# Changing a minibinder at the surface of an RNA cyclic phosphodiesterase

A phenylalanine on a beta strand, in a site rich in arginines, marks the surface considered here. The target was an RNA 2',3'-cyclic phosphodiesterase from a Chloroflexota bacterium, and the binder was a helical protein of 75 residues. All structures and outcomes below were computed by structure prediction, and real binding may differ.

Target sequence: MARSLRLFVAVELPEEVLAHLTRIMARLRGQVPSGVQWVRPAGLHLTLKFLGNVPEEKLPSIVRAMEAAAFGVGPFTLHIRGAGVFPGPQAPRVVWLGVEGDLPPLRALQERLEEDLARVGFPRELRAFSPHLTVGRIRDRLPPSARQKLLQALDDLGRRESQELTVLALSLMESELAPGGAIYRRRASVPLPGASGQATFVS

Starting binder: MAKYTIDDLRDILDSIQDDAQNGLDLDEYEEAFLGSPAAAEAAEKRLLEEVGEAQAEEYLEVFKKMREVAEEEKQ

This is the structural model for those sequences.
């Protein structure tokens, strides 16, 4: 029986970056103690291409597409900077942190991944690539005082905090969905040229 | 999954969206899928147009289960 894995291609956040984001979210939680469901640090990553449920035998062709997308793209730097809400401050539903910096190589990787993975059976994403990090969700309307505290806290955060993220590799990630948060496993890692080495499978 | 609550299913939807990072308004879709049959049908068409069949299938499976749980609570 062929085994299927739920896969996506992402830039993983290093432990230092995750620790910083965890502190930011803890501070925000202290300022807005209820009404926001804060994302678990393990679920924070920058997704470039979602693949869905994939037969395990396709992993080598996916990794080859990742290697092709990374060809000629050396390591680059992003900044996790800026904070806000969607859809807007009057009725916030999502709390996000912005991604800035060397966006051209990030977009080039994403575009090449779309092209190369389409050739091996993974249709292009229909929505535009919009890099950001979702850190919280609001299911019920916040009371006006909590909303004001959240918006002020995000404004202060956006003016003062910047976390550097050096992109060194693309990761092929498996996720297992569950209430309370997904479980993530790295299945492969493709370093950007000049970062080091060849692609590595992790089983 | 008769043991999942609506909140459990919302957590699963959040994880699907975090992995895909596609920016859908999950509350708007939930409202439509739990509404009239016509609203649910229109939302399914809209979802397919926004994210395509493969990604939509994950969302649709969860929303279908949410409707089942909501119907059970009415009884």
């Amino acid at each position: 029986m062929a085994r299927s894995l739920r896969l996506f291609v992402a830039v993983e956040l290093p432990e230092e970056v995750l620790a910083h984001l965890t502190r930011i979210m803890a501070r925000l939680r202290g300022q807005v103690p209820s009404g926001v469901q804060w994302v678990r640090p393990a679920g924070l990553h920058l997704t470039l291409k979602f693949l869905g449920n994939v037969p395990e035998e396709k992993l080598p062709s996916i990794v080859r597409a990742m290697e092709a997308a990374a060809f000629g793209v050396g390591p680059f730097t992003l900044h996790i900077r800026g904070a806000g809400v969607f859809p807007g401050p009057q009725a916030p539903r999502v709390v996000w942190l912005g991604v800035e910096g060397d966006l051209p190589p990030l977009r080039a990787l994403q575009e090449r991944l779309e092209e190369d993975l389409a050739r091996v059976g993974f249709p292009r994403e229909l929505r535009a690539f919009s890099p950001h990090l979702t850190v919280g969700r609001i299911r019920d309307r916040l009371p006006p005082s909590a909303r004001q505290k959240l918006l002020q806290a995000l404004d202060d955060l956006g003016r003062r905090e910047s976390q550097e993220l050096t992109v060194l590799a693309l990761s092929l990630m498996e996720s297992e969905l569950a209430p309370g948060g997904a479980i993530y496993r790295r299945r492969a890692s493709v370093p950007l040229p000049g970062a080091s080495g060849q692609a590595t499978f992790v089983s | 999954m008769a043991k999942y609550t609506i909140d459990d299913l919302r957590d699963i939807l959040d994880s699907i969206q975090d992995d895909a990072q596609n920016g859908l308004d999950l509350d708007e879709y939930e409202e439509a899928f739990l509404g009239s049959p016509a609203a649910a049908e229109a939302a399914e068409k809209r979802l397919l147009e926004e994210v395509g069949e493969a990604q939509a299938e994950e969302y649709l499976e969860v929303f279908k289960k949410m409707r089942e749980v909501a119907e059970e609570e009415k009884q």

At the start, the binder's first helix ran past the target's Arg139, Arg137 and Leu177 to that phenylalanine, Phe50, and a loop followed it. Each mutant was made from the working design, the best so far, and compared with it. All changes were in the binder, and the contact partners named belong to the target.

1. The first mutant combined Q21N and G23L in that loop. Gln21 had hydrogen-bonded to the backbone of Thr47 and His132, while Gly23 only grazed Arg127. Predicted binding was stronger, and both changes entered the working design. Asn21 rested against Thr47 and bonded to His132, and Leu23 reached Phe86, Val94 and His132. Covering a largely hydrophobic patch that glycine could not reach probably helped, although neither change was tested alone.

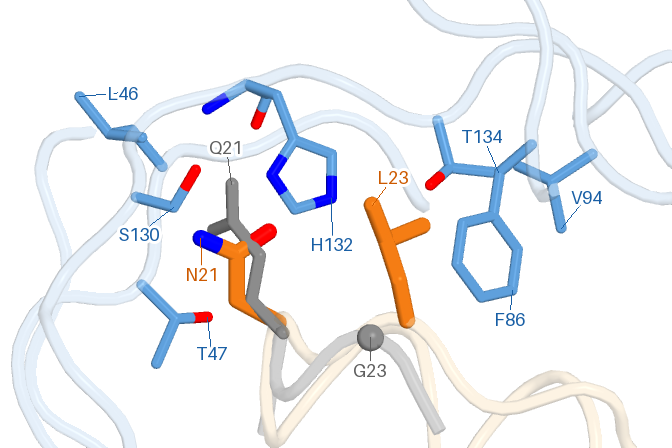
Q21N and G23L near the target's Thr47, Phe86, Val94 and His132, with old side chains gray, new ones orange and target residues blue. In every panel, a dashed line is a polar contact in that particular model; the description keeps to bonds found in a majority of the models.

2. Q17T, D19N and E50D altered three polar residues. Gln17 had hydrogen-bonded to Arg137, and the binder's Glu50 had paired with Arg127. Asp19, lying against Phe8 and Phe50, had formed a salt bridge with Arg6 and hydrogen bonds with Ser175 and Tyr184. The calculation disfavored this mutant. Asn19 kept the hydrogen bonds, but both salt bridges and the bond from position 17 were gone. Weaker charge pairing with the target's arginines was a likely cause.

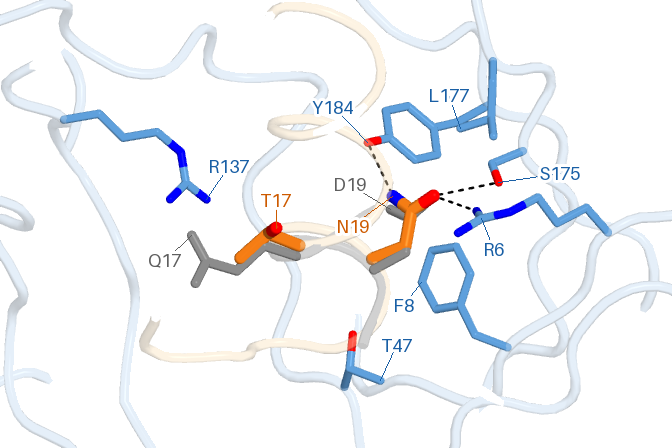
D19N and Q17T with the target's Arg6, Phe8, Arg137, Ser175 and Tyr184.

3. D25Q, E49D and E58H came next. Asp25 had touched Arg93, Glu49 had brushed Leu126, and Glu58 in helix 4 had lain against Phe50 while pairing with Arg6. Predicted binding was about the same, so the working design stood. Gln25 met Phe86 and Pro87, and His58 hydrogen-bonded to Arg6 while keeping the Phe50 contact, perhaps making up for the salt bridge.

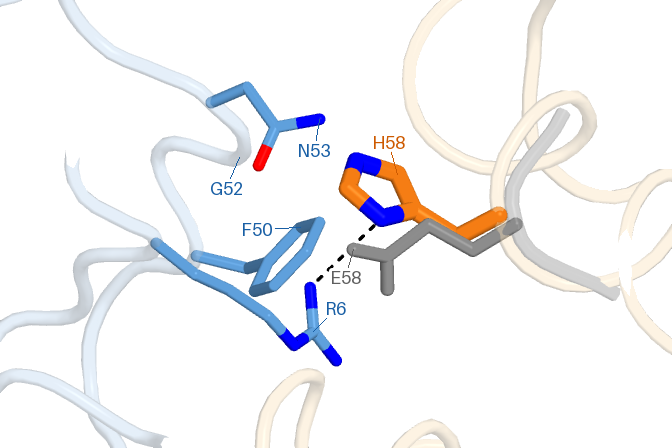
E58H beside the target's Arg6, Phe50 and Gly52.

4. In D14N, L24V and D25F, the main contacts at stake were the salt bridges from Asp14 in helix 1 to Arg137 and Arg139. Leu24 had hardly met the target, and Asp25 had touched Arg93. The calculation showed no preference, and the changes were dropped. Asn14 merely rested on Arg137, while Phe25 lay against Pro87 and Arg93. A new salt bridge from the binder's Glu30 to Arg139 may have offset the loss.

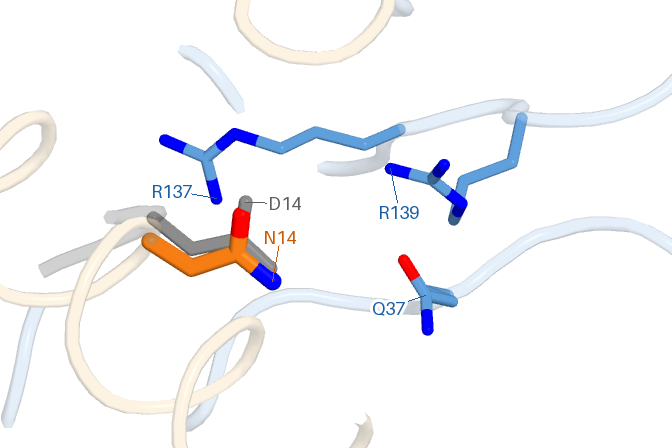
D14N with the target's Arg137 and Arg139.

5. D18N, N21L and E58D were made together. Asp18 had paired with Arg137, Asn21 had bonded to His132, and Glu58 had contacted Arg6 and Phe50. The result was a poorer predicted binder. Asn18 made only glancing contacts, Leu21 touched Thr47 and Phe129 without a hydrogen bond, and the shorter Asp58 kept its salt bridge but no longer reached Phe50. Any of these losses could have contributed.

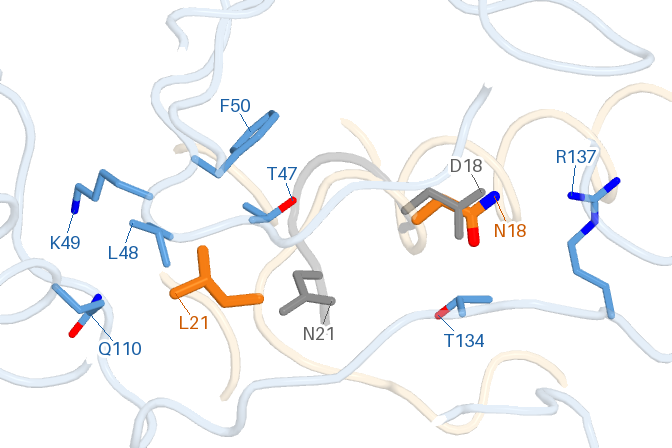
N21L and D18N near the target's Thr47, Thr134 and Arg137.

6. D11W and S15H placed rings in helix 1. Asp11 had touched Pro179 and bonded to the backbone of Gly180, and Ser15 to that of Ala182. Predicted binding was much weaker. The rings contacted Pro179, Leu177 and Ala182, but both hydrogen bonds disappeared, as did the contact of the binder's Ile12 with Leu177. The bulk may have kept the helix from seating against this target loop.

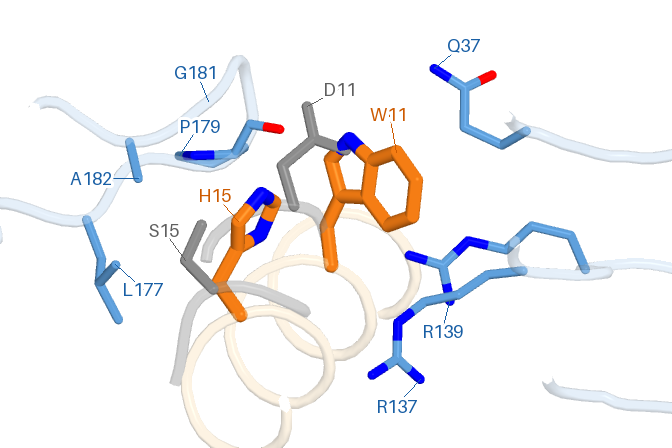
D11W and S15H beside the target's Leu177, Pro179 and Ala182.

7. A20H and N22H introduced histidines where Ala20 had touched Phe50 and Asn22 had skimmed Arg127. The calculation favored the pair, and both were carried forward. His20 lay against Phe50, while His22 hydrogen-bonded to Glu125 and contacted Arg127. The binder's Asn21 also gained a bond to the backbone of Ser130, though Gln17 lost its bond to Arg137. Rings that can both cover surface and hydrogen-bond plausibly suited this mixed aromatic and charged region.

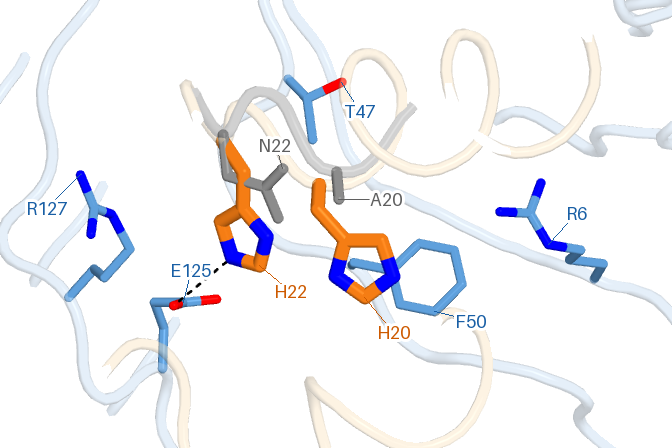
A20H and N22H with the target's Phe50, Glu125 and Arg127.

8. V51L, A54F and Q55H lay in helices 3 and 4, where Val51 had touched Arg127, Ala54 Pro123, and Gln55 Glu125. This mutant was a better predicted binder and became the working design. Each position kept its partner, and Phe54 also reached the target's Leu51. The aromatic ring may have covered the leucine and proline more fully than alanine could, but its share of the gain was not isolated.

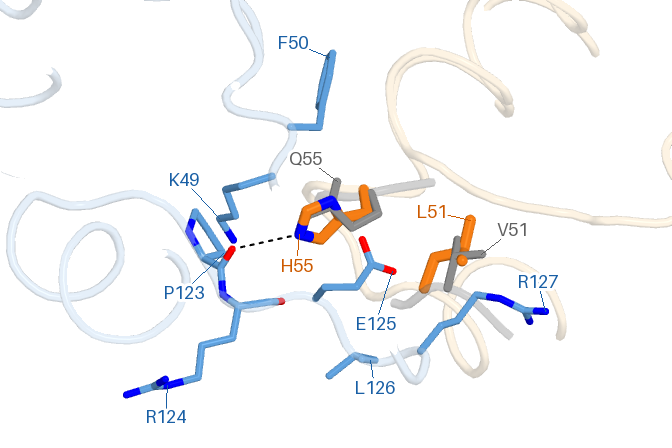
Q55H and V51L along the target's Pro123, Glu125 and Arg127.

9. D14I and D19L put hydrocarbon in place of two carboxylates. Asp14 had paired with Arg137 and Arg139, and Asp19 had joined Arg6, Ser175 and Tyr184. The calculation strongly disfavored the mutant. Both new side chains still touched the target, but their salt bridges and hydrogen bonds were gone, and the binder's Asp11 and Ser15 lost their bonds to Gly180 and Ala182. Since mutant 4 had tolerated loss of charge at position 14, suspicion fell more on Leu19, which could not satisfy its polar neighbors.

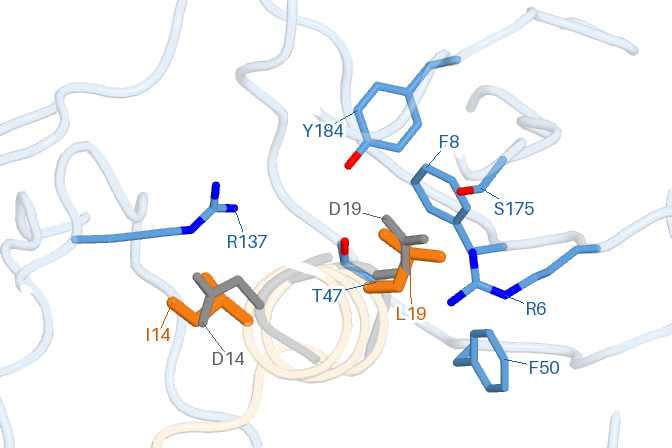
D19L and D14I among the target's Arg6, Phe8, Arg137, Ser175 and Tyr184.

10. D7E and D18N changed two aspartates of helix 1. Asp7 had only brushed Arg139, whereas Asp18 had paired with Arg137. Predicted binding scarcely moved, and neither change was kept. Glu7 remained peripheral, and Asn18 found hydrogen bonds to Tyr184 and the backbone of Gly43. These may have replaced the salt bridge, something Asn18 had not managed in mutant 5.

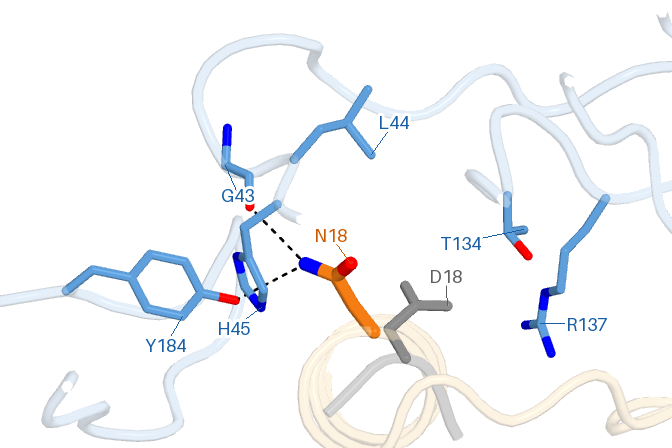
D18N near the target's Gly43, Arg137 and Tyr184.

11. L23M and L24I exchanged hydrophobic loop residues. Leu23 had rested on Phe86 and Val94, while Leu24 had grazed Phe86 and Arg127. The mutant was neither favored nor disfavored, and was set aside. Met23 contacted Phe86, Trp96 and His132, and Ile24 stayed marginal. The patch apparently accepted either hydrophobic shape at position 23.

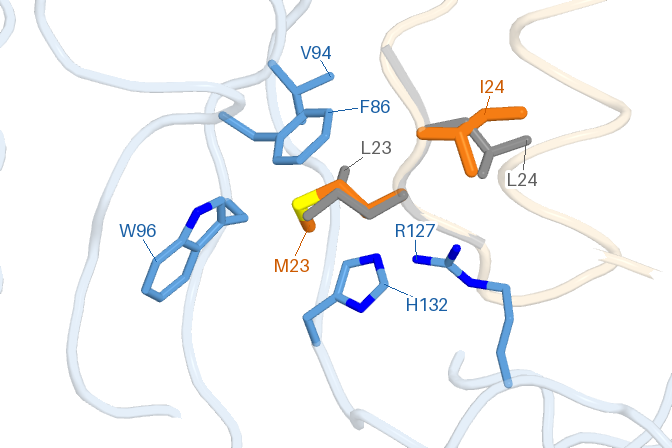
L23M and L24I with the target's Phe86, Val94, Trp96 and His132.

12. D11Q and D25N replaced acids with amides. Asp11 had contacted Arg139, Pro179 and Gly180, and Asp25 had lightly touched Phe86 and Pro87. The calculation found little difference, leaving the working design as it was. Gln11 kept the bond to the Gly180 backbone, and Asn25 settled against Phe86. The binder's Asp7 took over the salt bridge to Arg139, possibly masking its loss from position 11.

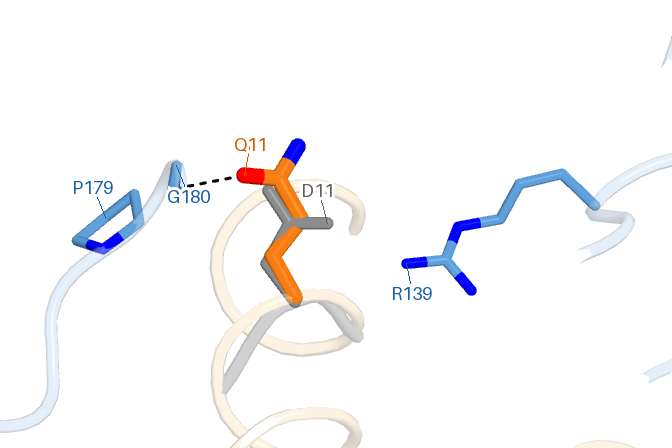
D11Q beside the target's Arg139, Pro179 and Gly180.

13. D7L and D11E altered the same region, where Asp7 had grazed Arg139 and Asp11 had paired with it while bonding to Gly180. This was an equally good predicted binder, and it was not adopted. Neither new residue paired with Arg139, but Glu11 held the Gly180 bond. Taken with mutants 6 and 12, this suggested that the hydrogen bond mattered more than the salt bridge.

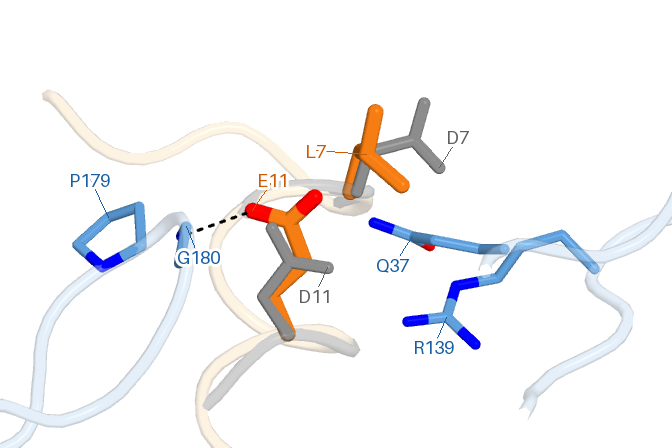
D7L and D11E near the target's Arg139, Pro179 and Gly180.

14. D19W and F54Y enlarged two side chains. Asp19 had sat among Arg6, Phe8, Phe50, Ser175 and Tyr184, and Phe54 against the target's Leu51 and Pro123. Predicted binding was far weaker. The complex was too uncertain for new contacts to be assigned. Tryptophan probably could neither fit the aspartate's pocket nor replace its bonds, although a cost from Tyr54 could not be excluded.

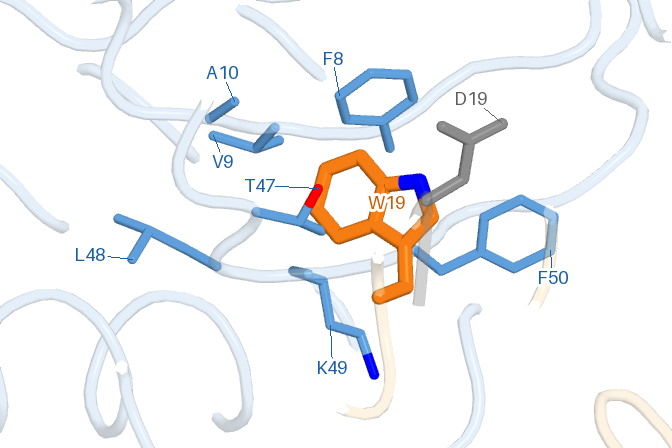
D19W laid onto the earlier design's pose, with the target's Phe8, Thr47 and Phe50.

15. D7N and L51F changed Asp7, which had skimmed Arg139, and the binder's Leu51, which had leaned on Arg127. With predicted binding essentially unchanged, the working design stayed. Asn7 made no lasting contact, and Phe51 still lay against Arg127, so the larger ring seemed to add little.

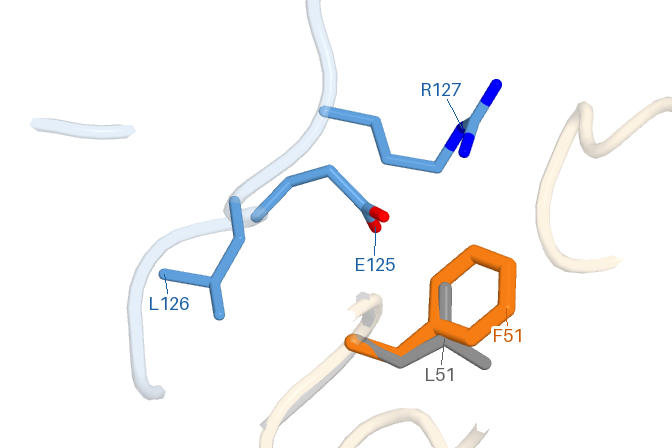
L51F beside the target's Glu125, Leu126 and Arg127.

16. I12L and N21D were paired. Ile12 had contacted Leu177 and Ala178, and Asn21 had touched Thr47 and bonded to Ser130 and His132. The calculation rated the mutant about level with the working design, and it was not retained. Leu12 kept the same partners, while Asp21 kept only Thr47. The contacts did not explain why losing the hydrogen bonds cost so little.

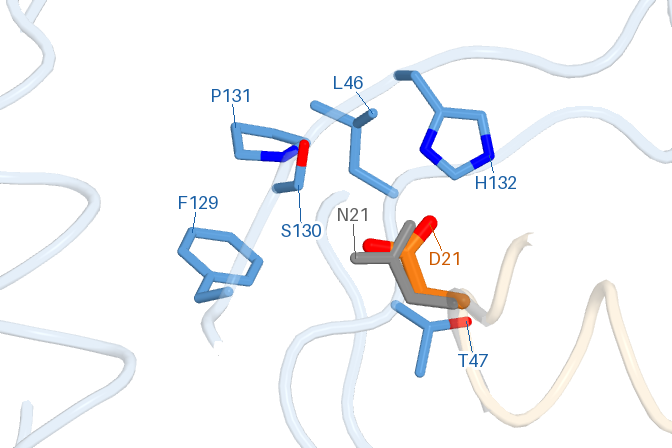
N21D with the target's Thr47, Ser130 and His132.

The best design was therefore mutant 8, carrying A20H, Q21N, N22H, G23L, V51L, A54F and Q55H. It was a far better predicted binder than the start, with a confidently modelled interface.

Final binder: MAKYTIDDLRDILDSIQDDHNHLLDLDEYEEAFLGSPAAAEAAEKRLLEELGEFHAEEYLEVFKKMREVAEEEKQ

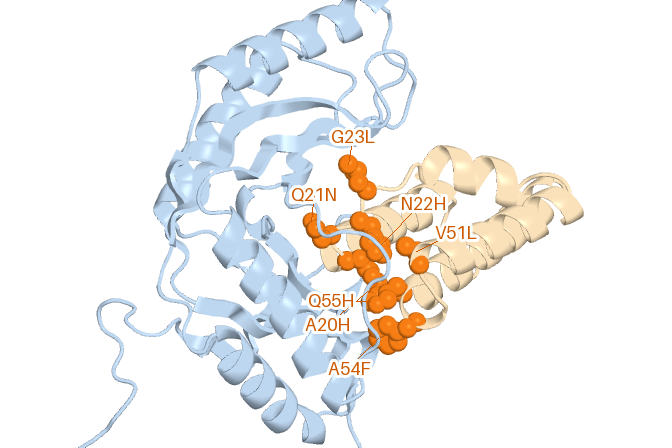
The final complex, with the target pale blue, the binder pale orange and side chains that differ from the start as orange spheres.

On this target, the predictions favored a polar anchor in helix 1 with fuller packing beside it. Binder position 19 appeared to need a small acid facing Arg6, Ser175 and Tyr184, since every mutant that replaced it was disfavored, though always alongside other changes. Position 11 suited a polar side chain able to bond to the Gly180 backbone, and position 12 an aliphatic one against Leu177. The acids at 14, 18 and 58 paired with target arginines, but could give way to other polar residues when new contacts appeared.

The predicted gains came from groups of changes: leucine at 23 on Phe86 and Val94 together with asparagine at 21; histidines at 20 and 22 against Phe50 and Glu125; and leucine, phenylalanine and histidine at 51, 54 and 55 along the target loop from Pro123 to Arg127. Binder positions 7, 24 and 25 seemed permissive. The predictions argued most strongly against hydrophobic or bulky replacements for Asp19, and against large rings placed together at 11 and 15.